The target is a ricin-type beta-trefoil lectin domain protein from Streptomyces.

Target sequence: MCLDVRGGTFSNGVDVITARCRAGAPAQQWRLDDMGLLHNAANPGYCMDARGSTGDGVGIWSCSAFGRAEGDNLVFSTDATGRIKPRIAPGYAVTSRSGGPGAPVAFGRTGPAAEQRWNEPTG

Starting minibinder: MTAEELRRELLRVKDELVRELPPEQADRVRRDVEEYLIVARGDPDFLERIIAPYRRRLARERRR

Here is the predicted structure of the unmutated complex.
Amino acid sequence: MCLDVRGGTFSNGVDVITARCRAGAPAQQWRLDDMGLLHNAANPGYCMDARGSTGDGVGIWSCSAFGRAEGDNLVFSTDATGRIKPRIAPGYAVTSRSGGPGAPVAFGRTGPAAEQRWNEPTG
Amino acid sequence: MTAEELRRELLRVKDELVRELPPEQADRVRRDVEEYLIVARGDPDFLERIIAPYRRRLARERRR
Repeated sequence: MCLDVRGGTFSNGVDVITARCRAGAPAQQWRLDDMGLLHNAANPGYCMDARGSTGDGVGIWSCSAFGRAEGDNLVFSTDATGRIKPRIAPGYAVTSRSGGPGAPVAFGRTGPAAEQRWNEPTG
Repeated sequence: MTAEELRRELLRVKDELVRELPPEQADRVRRDVEEYLIVARGDPDFLERIIAPYRRRLARERRR
């Protein structure tokens, strides 16, 4: 499964979802930069967004919000297992809620589950 | 500072920083800065927020 942008639409607040991995699908490609921003390859002006709470799901937001008061919501890290971990909730990782395409992603407590392993490129 | 002046400052700091870095890290910084210039489009506030951490990183590398 891959992380995708719902409806292929790039605007603030759009959800990140799971989707079947597709070759040559730039909306399913994410690059982590040295500031911790995860840029979407289809539109590098949009970054993954942890939102304000671990219960609000994962979305996208303009990368230009980086460094503003709530801009830490855009900051992530990855680990050797392939987890995507938000700075604002360091005990959590991006987690698939179900195995099906189109399912929303959420934050779950960091653990060994395969639902937290993503094959996203890091750059 | 104008957005134009800040774009030039970001490029100056990038040039100085890549001189202090191993090749792989320097390549990442070059790519990241290229993207930040695109993201900014002319937003001086975003450019200021990006320049600051690069200046701090440059200072750290020079103390090494």

Every structure described here is a computed model of binder and target, and every binding outcome is a prediction drawn from those models.

## Histidine at 32, threonine at 49

What happens when the binder takes D32H and R49T together? The variant ranks worse than the starting design, which remains the running best.

D32, on the binder's second helix, forms a salt bridge with the target's R31 and a hydrogen bond to the backbone of its D34, though it also sits near the like charges of D33 and D34. R49, on the third helix, hydrogen-bonds to the target's backbone at S64 and F66. Histidine gives up the negative charge and threonine the long reach. The variant has no reliable placement, and either replacement could be responsible.

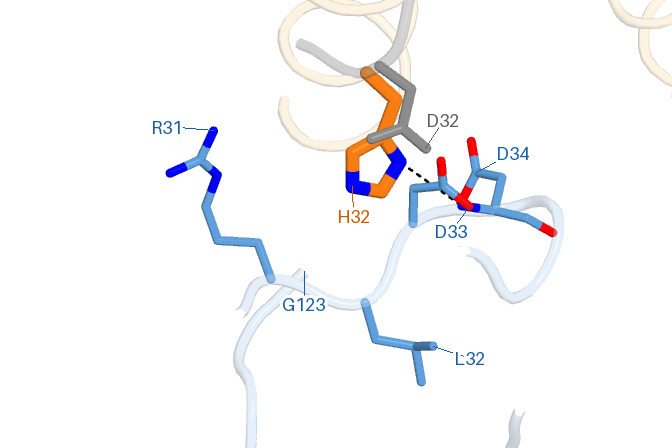
D32H beside target R31, D33 and D34, with the old side chain gray, the new one orange and target residues blue. Here and below, any dashes link polar atoms that lie close in one sampled model; the text goes by what most predictions agree on, which may be fewer bonds.

## Histidine at 50

How does I50H fare alone? It is expected to be a much weaker binder than the running best.

I50, on the third helix, rests against the target's F66, a natural pairing of greasy side chain and aromatic ring. With histidine, the model cannot settle on a binding position. A flat, polar ring probably fits this spot poorly.

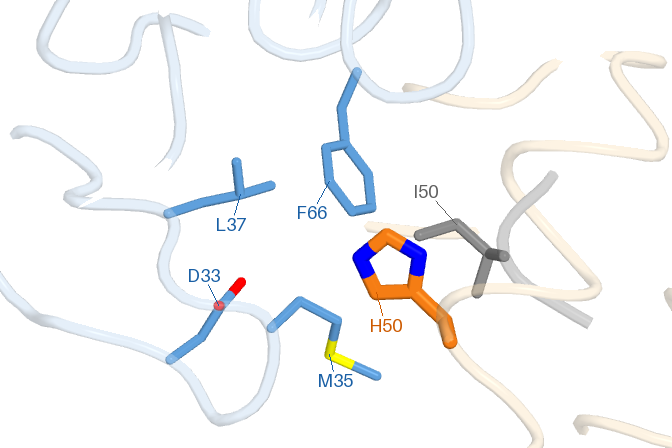
I50H with target M35, L37 and F66.

## Glutamate at 36, glutamine at 50

What about Y36E with I50Q? By the score, the pair is far inferior to the running best.

The binder's Y36, on the second helix, hydrogen-bonds to the target's D33 and lies against D33 and M35. Glutamate would bring a negative charge toward that aspartate, while glutamine would offer the target's F66 a polar amide in place of isoleucine. Both are plausible liabilities, and no dependable complex emerges to tell them apart.

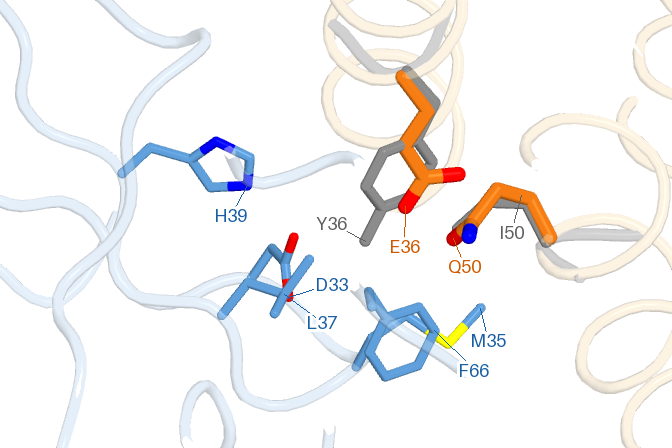
Y36E and I50Q laid onto the earlier design's pose, with target D33, M35 and F66.

## Asparagine at 36

Can Y36N stand in for the tyrosine? The variant is much less likely to bind, by the model, and the starting design stays.

Asparagine can donate a hydrogen bond, but it is far shorter and has no ring. The binder's placement becomes uncertain, which suggests that meeting the target's D33 takes tyrosine's reach, its broad surface or both.

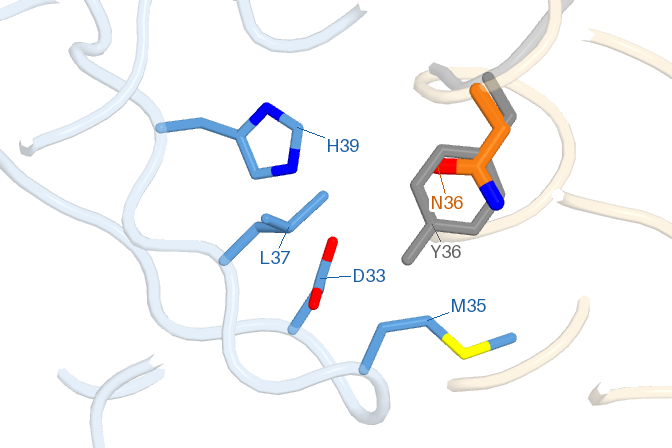
Y36N laid onto the earlier design's pose, with target D33, M35 and H39.

## Alanine at 4, isoleucine at 39

What do E4A and V39I do together? They rank far better, and both are carried into the new running best.

Position 4, on the binder's first helix, makes no lasting contact with the target as either residue. On the second helix, V39 touches the target's C63 and S64. Isoleucine, one carbon larger, keeps those contacts and also reaches G45. Elsewhere, the binder's R28 gains a hydrogen bond to the backbone of target L32, and its R49 moves near the like charge of target R87. A snugger fit at 39 is the likeliest explanation, although this variant does not separate it from E4A.

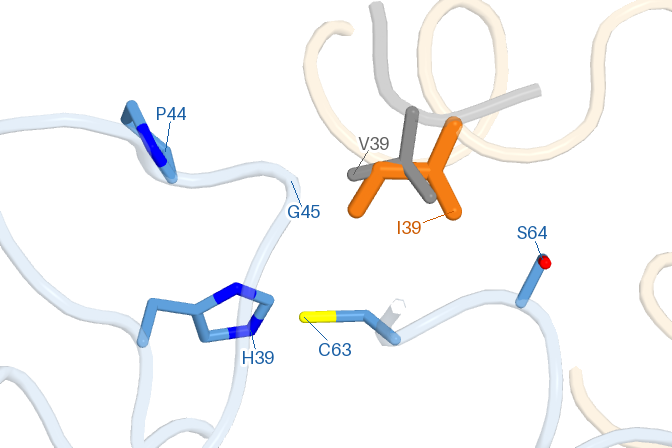
V39I with target G45, C63 and S64.

## Lysine at 39

How does the same site respond to I39K? The prediction is for much weaker binding than the running best.

Isoleucine nestles against the target's G45, C63 and S64, all small and uncharged. Lysine is long, flexible and positive, with no obvious partner among them. That mismatch may be why the model finds no convincing way to dock it.

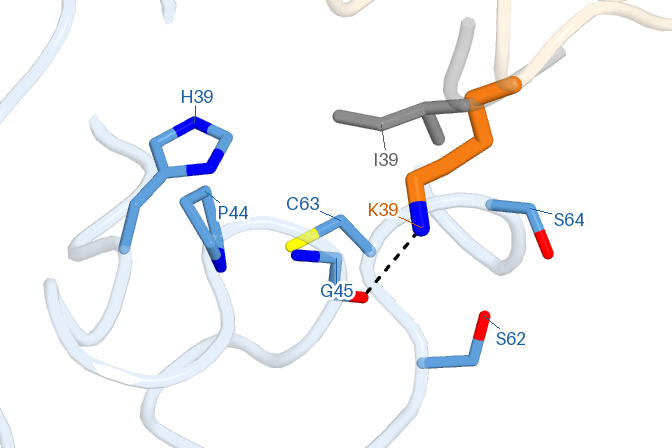
I39K with target G45, C63 and S64.

## Valine at 49, asparagine at 57

What follows from R49V with R57N? The variant ranks far below the running best.

Both arginines belong to the binder's third helix. R49 now lies along the target's F66, hydrogen-bonds to its backbone and forms a salt bridge with D72. R57 pairs with the target's D34. Neither valine nor asparagine can make a salt bridge, and the modeled complex becomes unreliable, with neither change singled out as the cause.

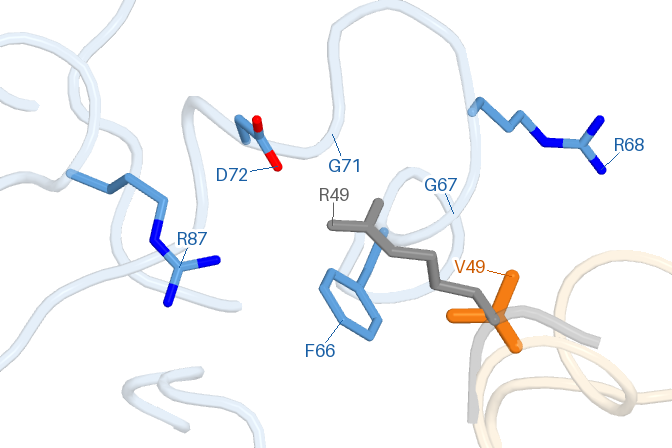
R49V with target F66, D72 and R87.

## Valine at 45, glutamate at 50

Where do D45V and I50E leave the design? It is far inferior by the score, so neither is kept.

The binder's D45, on the third helix, forms a salt bridge with the target's R68, which valine cannot do. I50 now touches both M35 and F66 of the target, and glutamate would put a charge against these hydrophobic groups. Either could explain why the variant lacks a well-defined position.

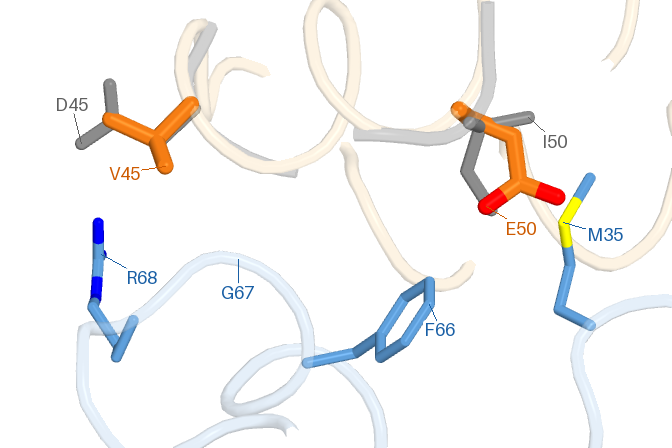
I50E and D45V laid onto the earlier design's pose, with target M35, F66 and R68.

## Isoleucine at 21

Does L21I make a difference? It ranks about level with the running best and is not carried forward.

This residue sits in a binder loop, where neither leucine nor isoleucine has a steady hold on the target. The hydrogen bond from the binder's R28 to the backbone of target L32 disappears, apparently at little cost.

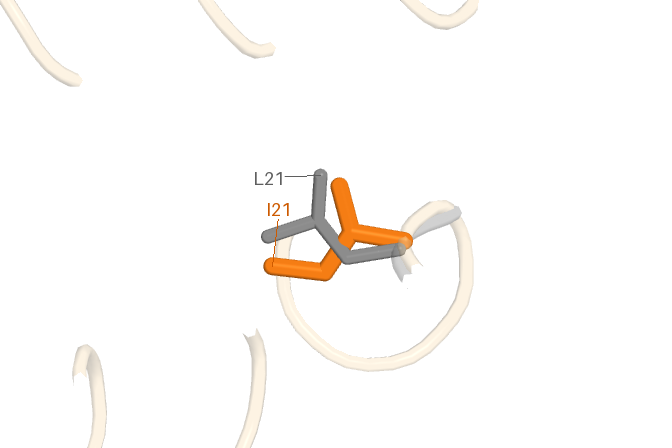
L21I, with no target residue close enough to be drawn.

## Arginine at 44, glycine at 53

What comes of P44R and P53G? The variant is expected to be a stronger binder, and it becomes the running best with both replacements.

Both sites are in the binder's third helix. Position 44 has no consistent target contact before or after, and G53 only grazes the target's M35, which P53 rested against. The binder's F46 gains contact with target C63, but its R28 loses a salt bridge with target D34 and its Y36 loses touch with M35. These contacts do not explain the gain. Removing prolines may let the helix settle differently, but neither replacement can be credited alone.

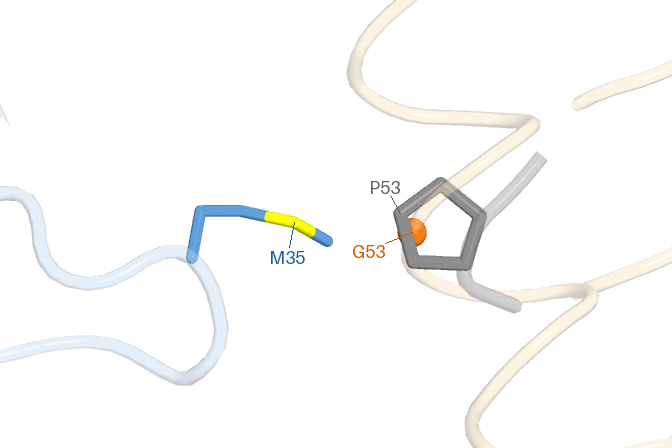
P53G with target M35.

## Proline at 39, glutamate at 49

How do I39P and R49E compare with the running best? By the model, this variant is far less likely to bind.

Proline lacks a backbone NH and could distort the binder's second helix where it meets the target's G45, C63 and S64. Glutamate reverses the charge facing the target's D72, though R87 is also nearby. The model gives no trustworthy arrangement, so both explanations remain open.

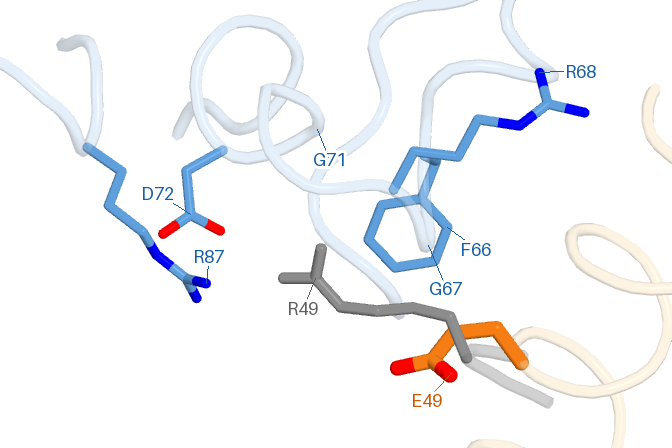
R49E with target F66, D72 and R87.

## Valine at 39

What if I39V restores the original residue? It ranks worse, and isoleucine stays.

Where isoleucine presses against the target's G45, C63 and S64, valine only brushes them and the neighboring P44. This variant isolates position 39, supporting the idea that the extra carbon helps fill the space and contributed to the earlier gain.

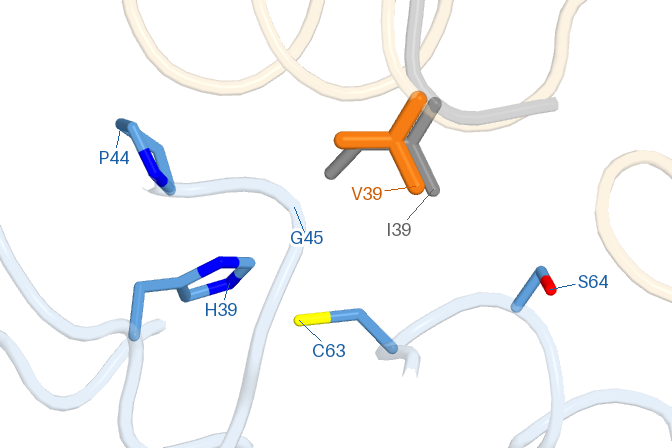
I39V with target P44, G45, C63 and S64.

## Tryptophan at 49 and 50

What is the effect of R49W with I50W? The pair is predicted to bind much more weakly than the running best.

Both binder positions touch the target's F66, and aromatic rings often pair well. Here, however, the binder has no clear placement. Adjacent tryptophans may crowd the site, and the change at 49 also removes the charge that pairs with target D72.

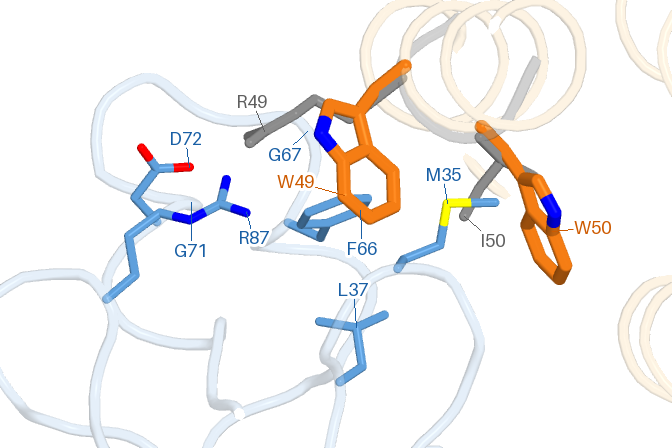
R49W and I50W laid onto the earlier design's pose, with target M35, F66 and D72.

## Lysine at 49

How does R49K do by itself? The score is essentially unchanged, and the running best keeps arginine.

Lysine still lies along the target's F66 and hydrogen-bonds to its backbone. The salt bridge with D72 goes, but so does the close approach to positive R87, and the binder's Y54 gains contact with target D34. These changes may offset one another. The salt bridge looks dispensable when a long, positive side chain preserves the hold on F66.

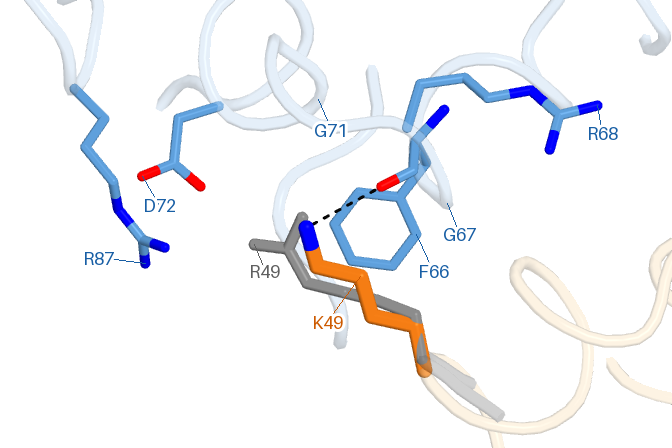
R49K with target F66, D72 and R87.

## Phenylalanine at 36, tyrosine at 49

What does Y36F with R49Y bring? The variant ranks far worse than the running best.

Phenylalanine keeps the ring at binder position 36 but lacks the hydroxyl that can hydrogen-bond to target D33. Tyrosine at 49 is stiff and uncharged, and may struggle to reach the backbone of target F66 as arginine and lysine do. With the docking uncertain, the loss cannot be assigned to either.

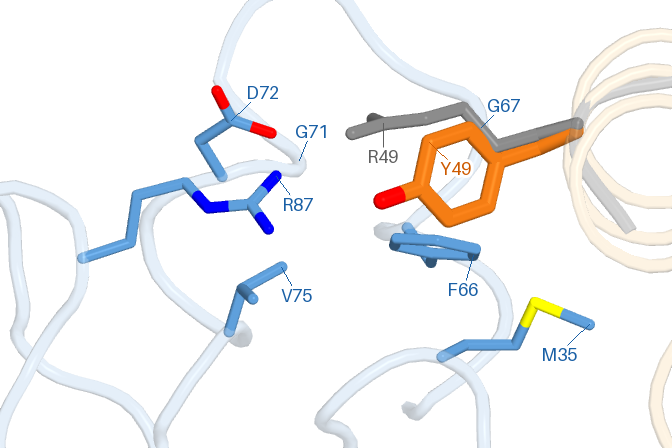
R49Y laid onto the earlier design's pose, with target F66, D72 and R87.

## Histidine at 32, alanine at 46

How does D32H fare alongside F46A? The combination is expected to be a far weaker binder, and it is set aside.

D32 supplies the binder's salt bridge to target R31. F46, on the third helix, spreads its ring across the target's C63, S64 and F66, a surface that alanine's methyl group could hardly cover. The model cannot place the variant with confidence. Since D32H appears only in pairs, its own cost is unknown.

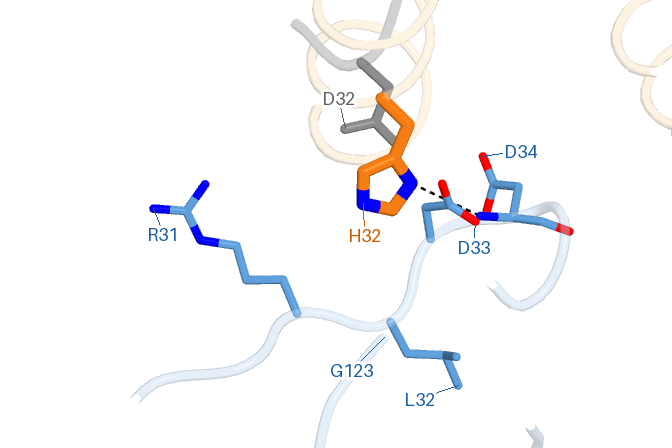
D32H with target R31, D33 and D34.

## Methionine at 50

What about I50M alone? It is far inferior by the score, so the running best keeps isoleucine.

Methionine is hydrophobic and touches the same target residues, M35 and F66, so the contacts do not account for the drop. Perhaps the site favors isoleucine's compact, branched shape over a flexible chain. Histidine's result here fits that reading too.

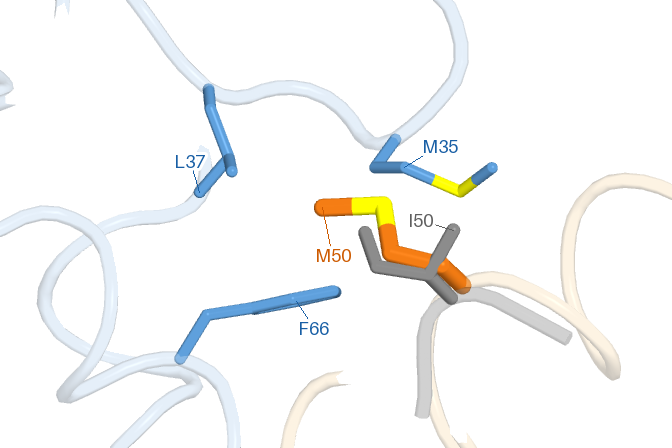
I50M with target M35, L37 and F66.

## Leucine at 35

What does E35L do on the binder's second helix? The variant is more likely to bind, by the model, and becomes the running best.

E35 forms a salt bridge with the target's R31 and touches its P44. Leucine gives up the bridge and settles against the rings of target H39 and P44. Meanwhile, the binder's Y54 gains contact with target D34, and its D32 no longer sits close to that like charge. Hydrophobic contact seems to be worth more here than the ion pair, perhaps because D32 still pairs with target R31.

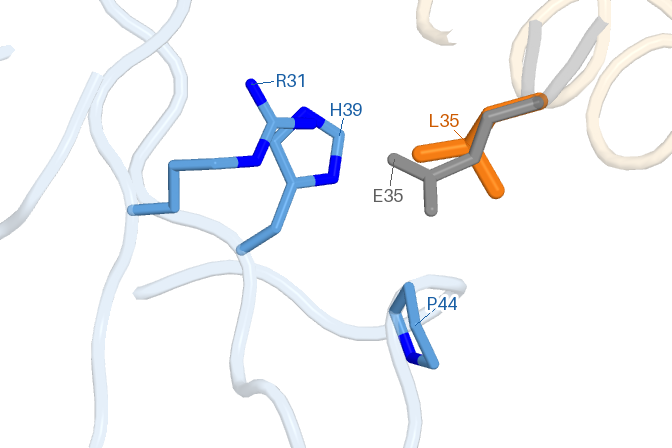
E35L with target R31, H39 and P44.

## What this target wants

The best design overall carries E4A, E35L, V39I, P44R and P53G. It ranks far better than the start, and its modeled interface is confident.

Final sequence: MTAAELRRELLRVKDELVRELPPEQADRVRRDVELYLIIARGDRDFLERIIAGYRRRLARERRR

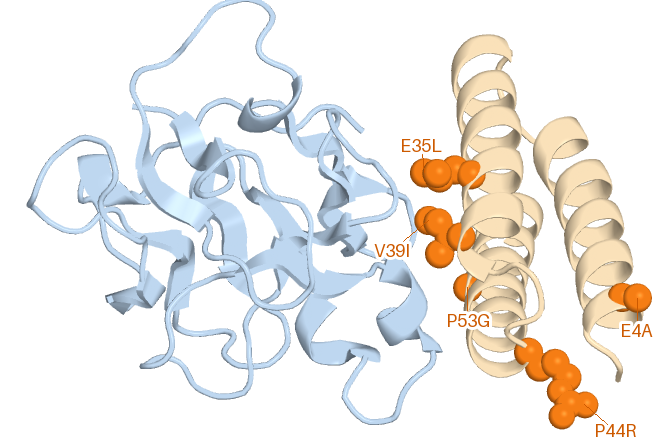
The final complex, with the target pale blue, the binder pale orange and side chains that differ from the start as orange spheres.

The predictions favor closely fitting hydrophobic side chains on the binder's second and third helices: leucine at 35 against the target's H39 and P44, isoleucine at 39 against G45, C63 and S64, and isoleucine at 50 against M35 and F66. They also favor tyrosine at 36, hydrogen-bonded to target D33, and a long, positive arginine or lysine at 49 that reaches the backbone of target F66.

The binder's D32 and R57 form salt bridges with target R31 and D34, and its F46 covers target S64 and F66. These look worth keeping, although they change only in paired variants. The same caveat applies to removing the binder's prolines at 44 and 53.

The predictions argue against lysine or the smaller valine at binder position 39, and against a short residue such as asparagine at 36. Every replacement tried at 50 comes with a large drop, even methionine, so matching the shape of this target appears to matter as much as matching its chemistry.